Mutating a nanobody against a DUF982 protein

The target was a DUF982 domain-containing protein from Hyphomicrobiales bacteria, possibly one domain of the full protein. Its binding site lay mostly on helices, extending onto nearby strands and loops. The binder was a 117-residue nanobody, numbered sequentially here rather than by an antibody scheme.

Target sequence: MKRAIWDTPITLEDPVTGIMRTVKTVRQARSMLDRSWPAYHGSQYRRAEQICDDALKGGCDGTKARQAFIAAAVEAHFRLS

Starting nanobody: QVQLAESGGGLVQPGGSLRLSCSASGGNGSLFLWGWYRQAPGKQRELVASIFDDDEPYTNYADSVKGRFTISRDNVEKRVYLEMNNLKPEDTAVYYCNAHDDTGIYWGQGTQVTVSS

All structures and binding effects were computed, not measured. A script chose the mutations, and each mutant was built from and compared with the working design, the best one so far.

At the start, the binder's CDR1 loop lay against target Gln67, Ile70 and Val74. CDR2 reached from target Gln44 and Arg47 to Ala71, and CDR3 from Arg66 to Ser81. Framework residues Leu47 and Asn60 met target Val74, Glu75 and His77.

In the F52W/Y58Q mutant, the binder's predicted hold on the target was weaker. In CDR2, Phe52 had rested against target Gln67, Ala68 and Ala71, and the larger tryptophan traded Gln67 for Gln44. Gln58 still touched target Gln44 and Arg47 but lacked the tyrosine's hydrogen bond to Arg47. Either change could have been responsible.

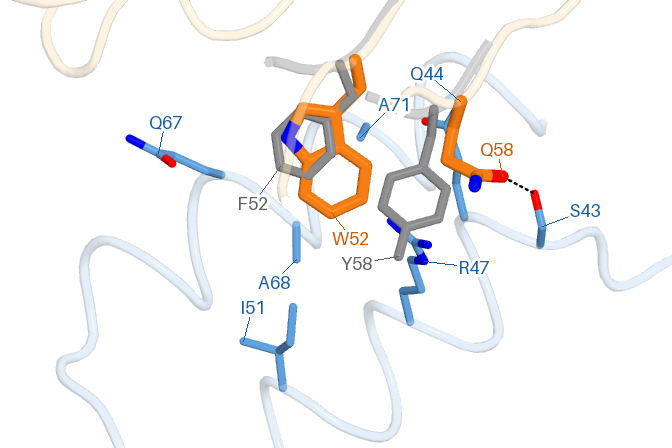
F52W and Y58Q are shown near target Gln44, Arg47, Gln67 and Ala71, with old side chains gray, new ones orange and target residues blue. In every panel, a dashed line is a polar contact in that particular model; the text follows the consensus of the predictions, so the two can differ.

Putting D102Q into CDR3 made predicted affinity fall sharply. Asp102 had made a backbone hydrogen bond with target Arg66 and a hydrogen bond to Gln67. Glutamine kept only the former, and binder Tyr58 also lost its packing against target Arg47. A short, negatively charged side chain probably suited this spot beside an arginine better than a longer, neutral one.

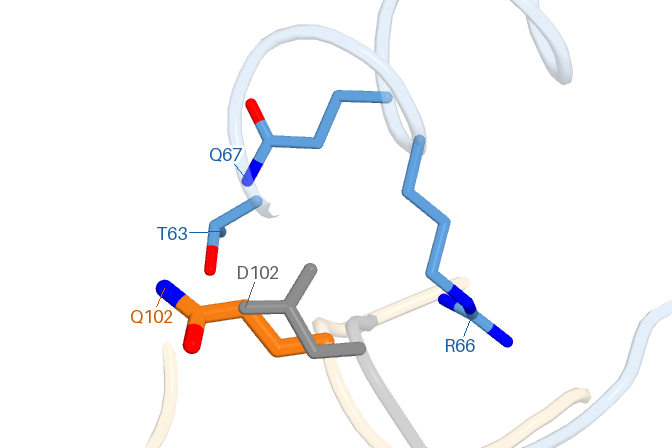
D102Q is shown with target Thr63, Arg66 and Gln67.

The CDR1 pair F32S/L33I was a strongly affinity-reducing change in the model. Phe32 had lain against target Gln67 and Ile70, and Leu33 against Ile70 and Val74. The mutant could not be placed reliably, so its contacts were unknown. Serine removed a large nonpolar surface and isoleucine reshaped its neighbor, and either might have spoiled the fit.

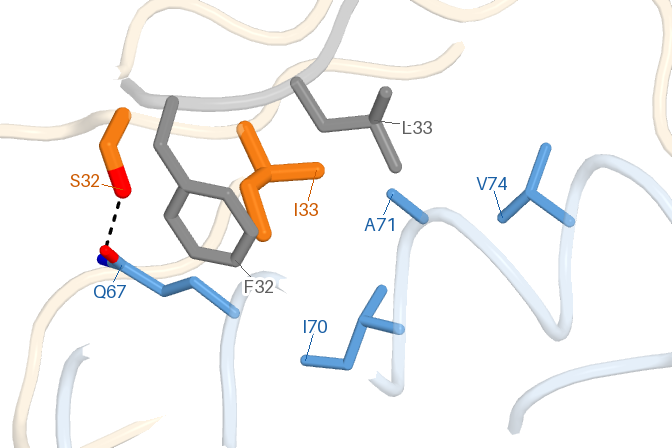
F32S and L33I are shown with target Gln67, Ile70, Ala71 and Val74.

D101Q with D102L was predicted to bind far less well than the working design, and the complex had no dependable geometry. Binder Asp101 had made no steady target contact, whereas Asp102 had bonded to target Arg66 and Gln67. Leucine's side chain cannot hydrogen bond, a plausible cause, though the pair also stripped two negative charges from CDR3.

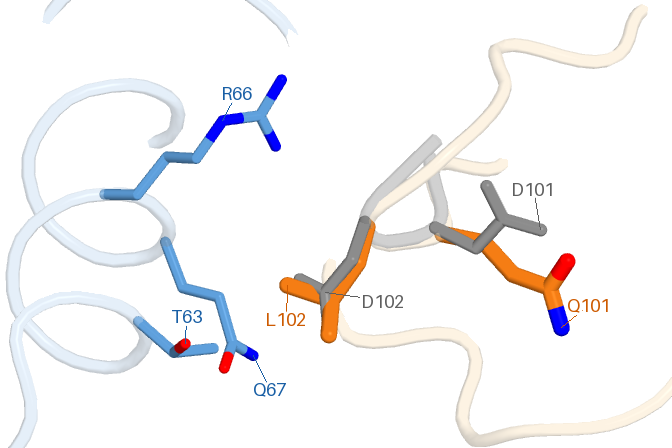
D101Q and D102L are shown with target Thr63, Arg66 and Gln67.

With D102G and I105V, the modelled grip was much weaker and the binder's position uncertain. Glycine removed the Asp102 side chain and probably loosened CDR3. Valine shortened Ile105, which had sat against target Leu80 and Ser81. Their separate effects could not be told apart.

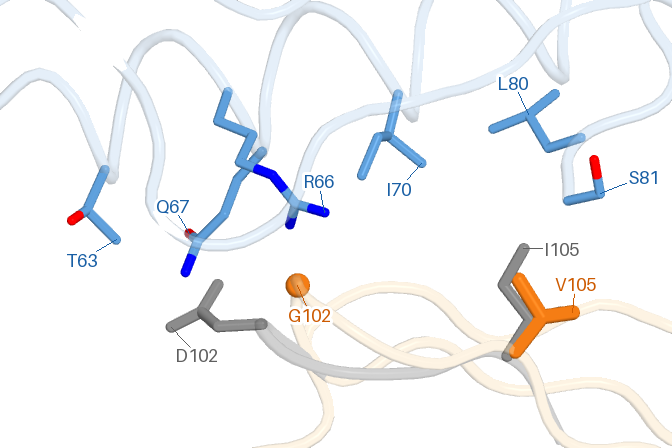
D102G and I105V, laid onto the earlier design's pose, are shown with target Arg66, Gln67, Leu80 and Ser81.

When S50D went into CDR2, predicted affinity dropped steeply, and no convincing complex emerged. Binder Ser50 had only grazed target Val74. An aspartate there may have put a negative charge against that nonpolar side chain and close to the similarly charged target Glu75.

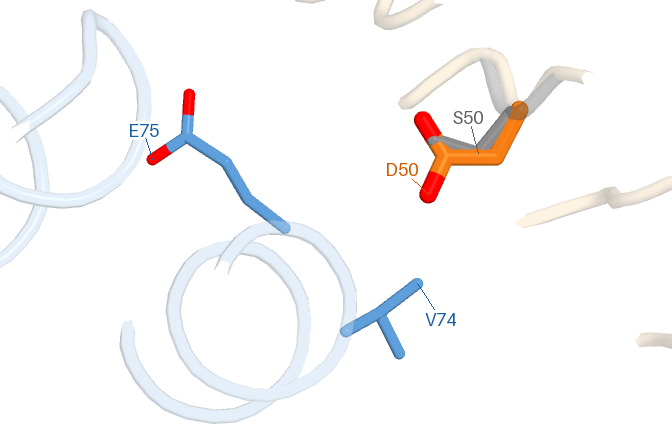
S50D, laid onto the earlier design's pose, is shown with target Val74 and Glu75.

H100F with I105Q, both in CDR3, was roughly neutral for predicted affinity. His100 had touched target Ile70, while phenylalanine also reached Val74 and Leu80. Gln105 exchanged the isoleucine's packing against target Leu80 and Ser81 for a hydrogen bond to the Leu80 backbone. A gain at one position might have offset a loss at the other. The mutant was not kept.

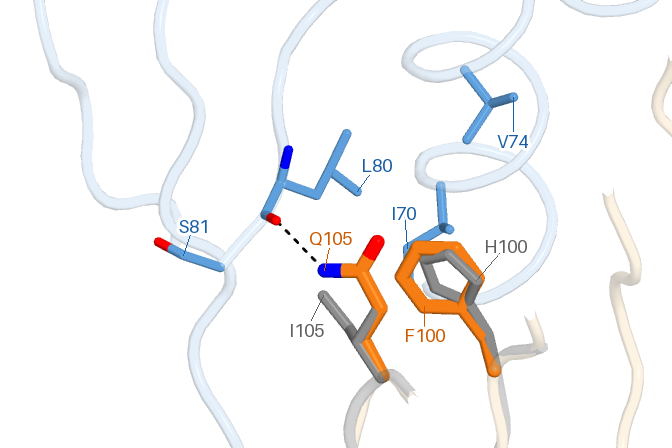
H100F and I105Q are shown with target Ile70, Val74, Leu80 and Ser81.

F32I was predicted to weaken binding greatly relative to the working design, leaving no trustworthy binding mode. Isoleucine is also hydrophobic, so the result suggested that covering target Gln67 and Ile70 depended on the reach or flat shape of the phenylalanine ring.

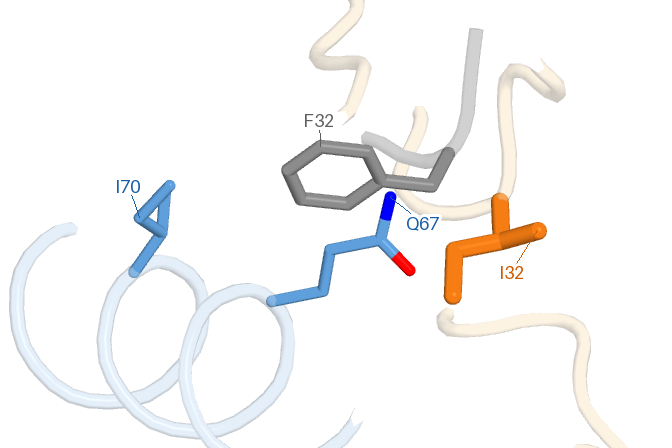
F32I is shown with target Gln67 and Ile70.

In the T103P mutant, the computed hold was weaker. Thr103 in CDR3 had just brushed target Thr8, and proline settled more firmly against it. However, binder Asp102 lost its hydrogen bonds to target Arg66 and Gln67, and binder Asp54 its salt bridge to Arg47. Proline's rigid backbone may have bent the loop and shifted the binder, buying a local contact at the expense of polar ones.

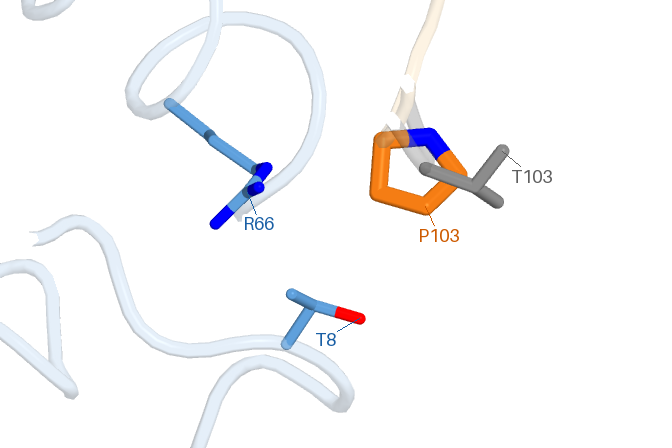
T103P is shown with target Thr8 and Arg66.

Introducing Y58I and H100I raised predicted affinity, and this mutant became the working design. Ile58 kept contact with target Gln44 but gave up the tyrosine's packing and hydrogen bond with Arg47. Ile100 only skimmed target Ile70 and Leu80, where histidine had sat firmly against Ile70. These sparser contacts did not explain the gain, and neither mutation could be credited alone.

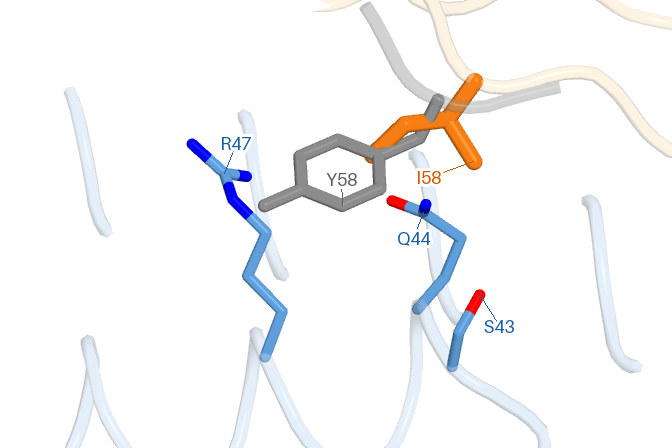
Y58I is shown with target Ser43, Gln44 and Arg47.

I58N was a strongly affinity-reducing mutation in the prediction. Asparagine lost the isoleucine's contact with target Gln44 and made only glancing contact with Arg47, although binder Ile100 moved closer to target Ile70. Together with the earlier glutamine, this hinted that position 58 preferred a side chain with a substantial nonpolar surface to an amide.

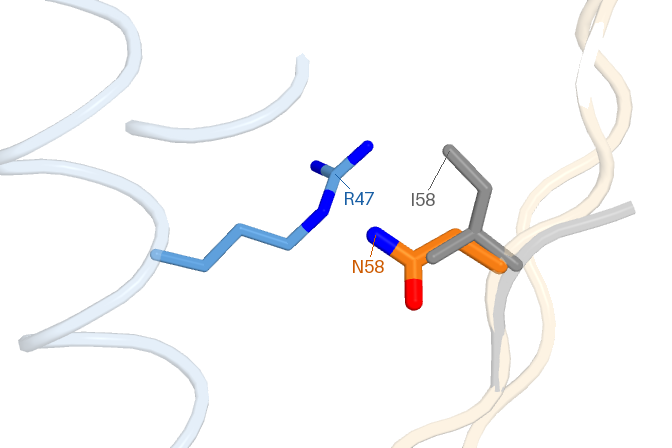
I58N is shown with target Arg47, with the old binder laid onto the new pose.

L33A with D101R was predicted to bind much more weakly than the working design, with no clear placement on the target. Alanine removed most of the side chain that had covered target Ile70 and Val74. Binder Asp101 had lightly touched target Arg66, so an arginine there may also have been repelled.

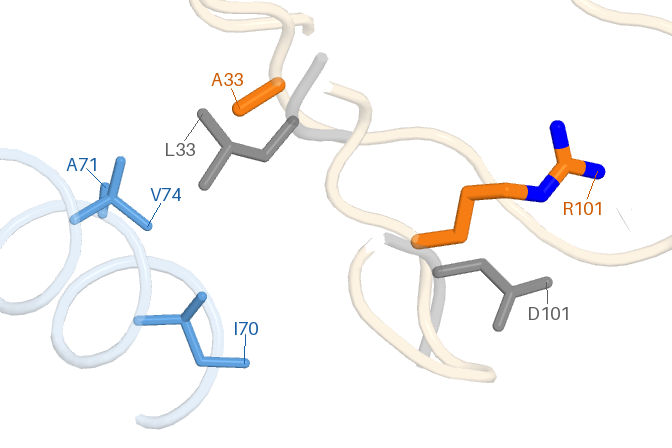
L33A and D101R are shown with target Ile70, Ala71 and Val74.

In the D54E mutant, the predicted hold was about the same. Glutamate preserved this CDR2 position's salt bridge to target Arg47 and added packing against it, while binder Ile100 closed up against target Ile70. Since arginine is long and flexible, it could presumably accommodate either acid. The working design kept Asp54.

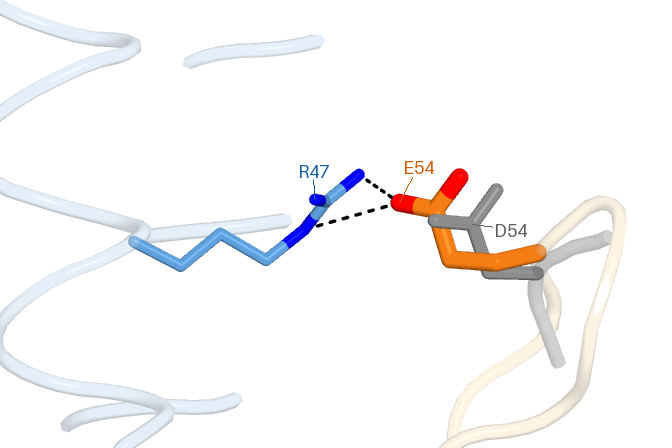
D54E is shown with target Arg47.

When D101N and D102F were introduced, predicted affinity fell a long way, and the binder's orientation was unresolved. Asparagine neutralized Asp101 beside target Arg66, and phenylalanine put a bulky ring where Asp102 had hydrogen bonded to target Gln67. The pair could not be separated, but the result agreed with the earlier replacements of Asp102.

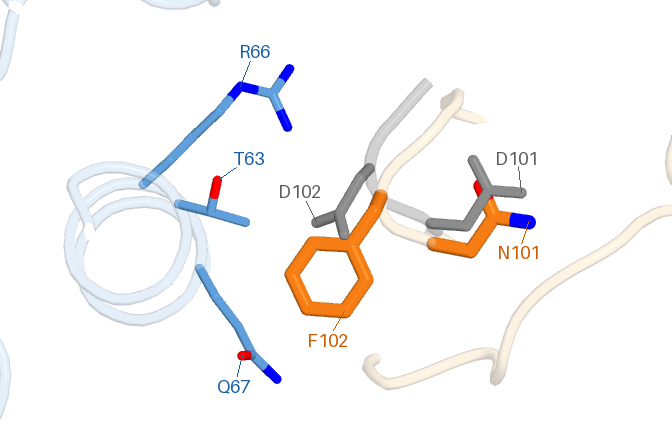
D101N and D102F are shown with target Thr63, Arg66 and Gln67.

F32I, now on the design carrying Ile58 and Ile100, was again a strongly affinity-reducing change in the model. As before, it yielded no reliable complex. The apparent need for a ring against target Gln67 and Ile70 therefore held in both backgrounds.

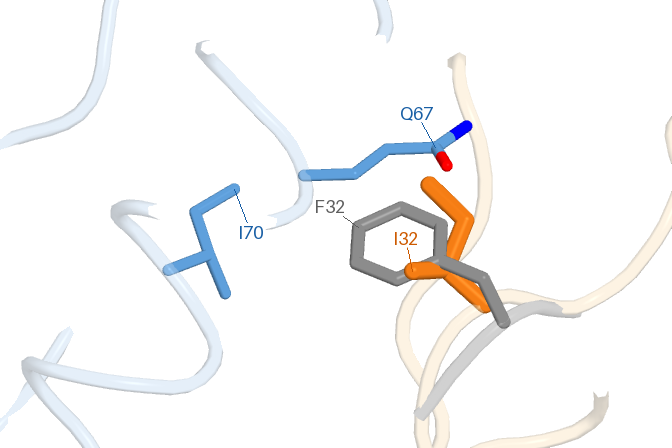
F32I, laid onto the earlier design's pose, is shown with target Gln67 and Ile70.

I105Q on its own weakened predicted binding relative to the working design. Isoleucine had nestled against target Leu80 and Ser81, whereas glutamine scarcely reached Leu80. New contacts from binder Leu33, Phe52 and Ile58 to target Ala71, Ala68 and Ser43, respectively, did not compensate. This strand seemed to favor nonpolar packing. In the earlier neutral pair, Phe100 or the glutamine's hydrogen bond, absent here, may have covered the cost.

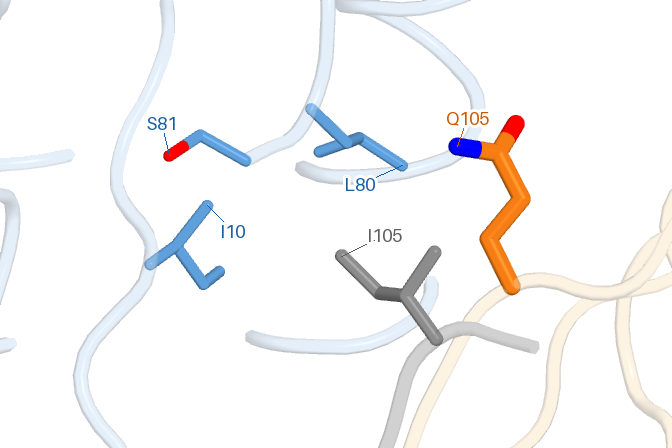
I105Q is shown with target Ile10, Leu80 and Ser81.

With L33I alone, the binder's modelled hold was much weaker, and its docking became uncertain. Isoleucine has the same atoms as leucine but branches nearer the backbone. The surface formed by target Ile70 and Val74 therefore appeared to select for shape as well as hydrophobicity.

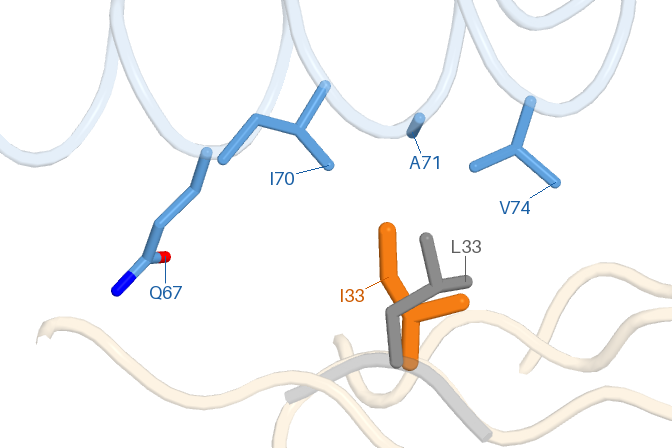
L33I is shown with target Gln67, Ile70, Ala71 and Val74.

Putting F52D into CDR2 raised predicted affinity, and the mutant became the working design. Phe52 had been lying against target Arg47, Gln67 and Ala71. Aspartate instead formed a salt bridge with Arg47 and a hydrogen bond to target Gln44, which probably suited this polar patch better than either aromatic ring had. Nearby, binder Leu33 shifted from target Ile70 to Ala71, while binder Ile100 gained packing against Ile70 and Ile58 against Ser43.

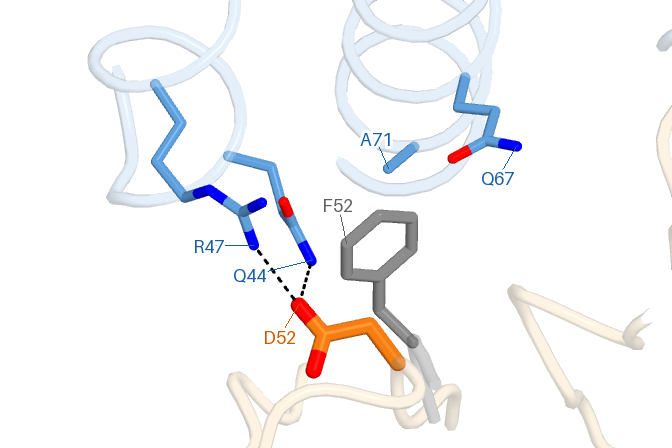
F52D is shown with target Gln44, Arg47, Gln67 and Ala71.

That design, carrying F52D, Y58I and H100I, was the best overall. It had a confidently modelled interface and was predicted to bind far better than the starting nanobody.

Final nanobody: QVQLAESGGGLVQPGGSLRLSCSASGGNGSLFLWGWYRQAPGKQRELVASIDDDDEPITNYADSVKGRFTISRDNVEKRVYLEMNNLKPEDTAVYYCNAIDDTGIYWGQGTQVTVSS

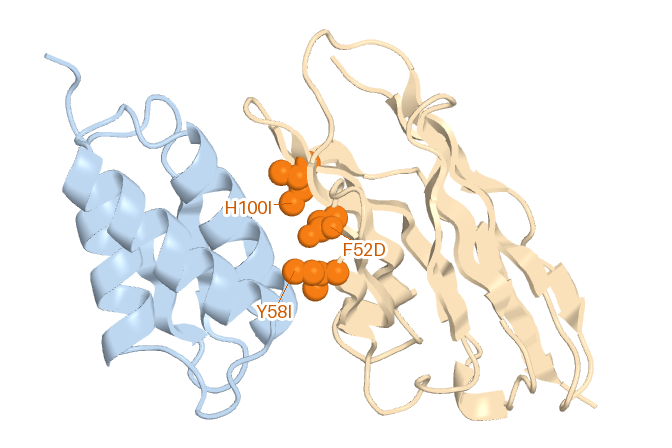
The whole final complex is shown with the target pale blue, the binder pale orange and the side chains that differ from the start as orange spheres.

Overall, the predictions favored a closely fitted nonpolar center with polar contacts around it. In the center, binder Phe32 covered target Gln67 and Ile70, Leu33 met Ala71 and Val74, and Ile100 touched Ile70. The ring at 32 and the leucine at 33 mattered enough that even isoleucine was a poor substitute. Binder Ile105 supplied nonpolar packing against target Leu80 and Ser81. In the framework, binder Leu47 met target Val74 and His77, Asn60 met Glu75, and the binder's own Gln44 hydrogen bonded to target Arg79, though none of these was varied.

On the polar side, the predictions favored aspartate at binder position 52, facing target Gln44 and Arg47, with a nonpolar residue such as Ile58 alongside. They also favored keeping Asp102 for its hydrogen bond to target Gln67. Position 54 accepted either acid when tested, although its salt bridge was not among the final design's contacts.

The predictions argued against shrinking or reshaping the CDR1 side chains, replacing Asp102, or placing an acid at position 50 near target Val74 and Glu75. They also disfavored an amide at 58, proline at 103, and glutamine at 105 without a compensating change.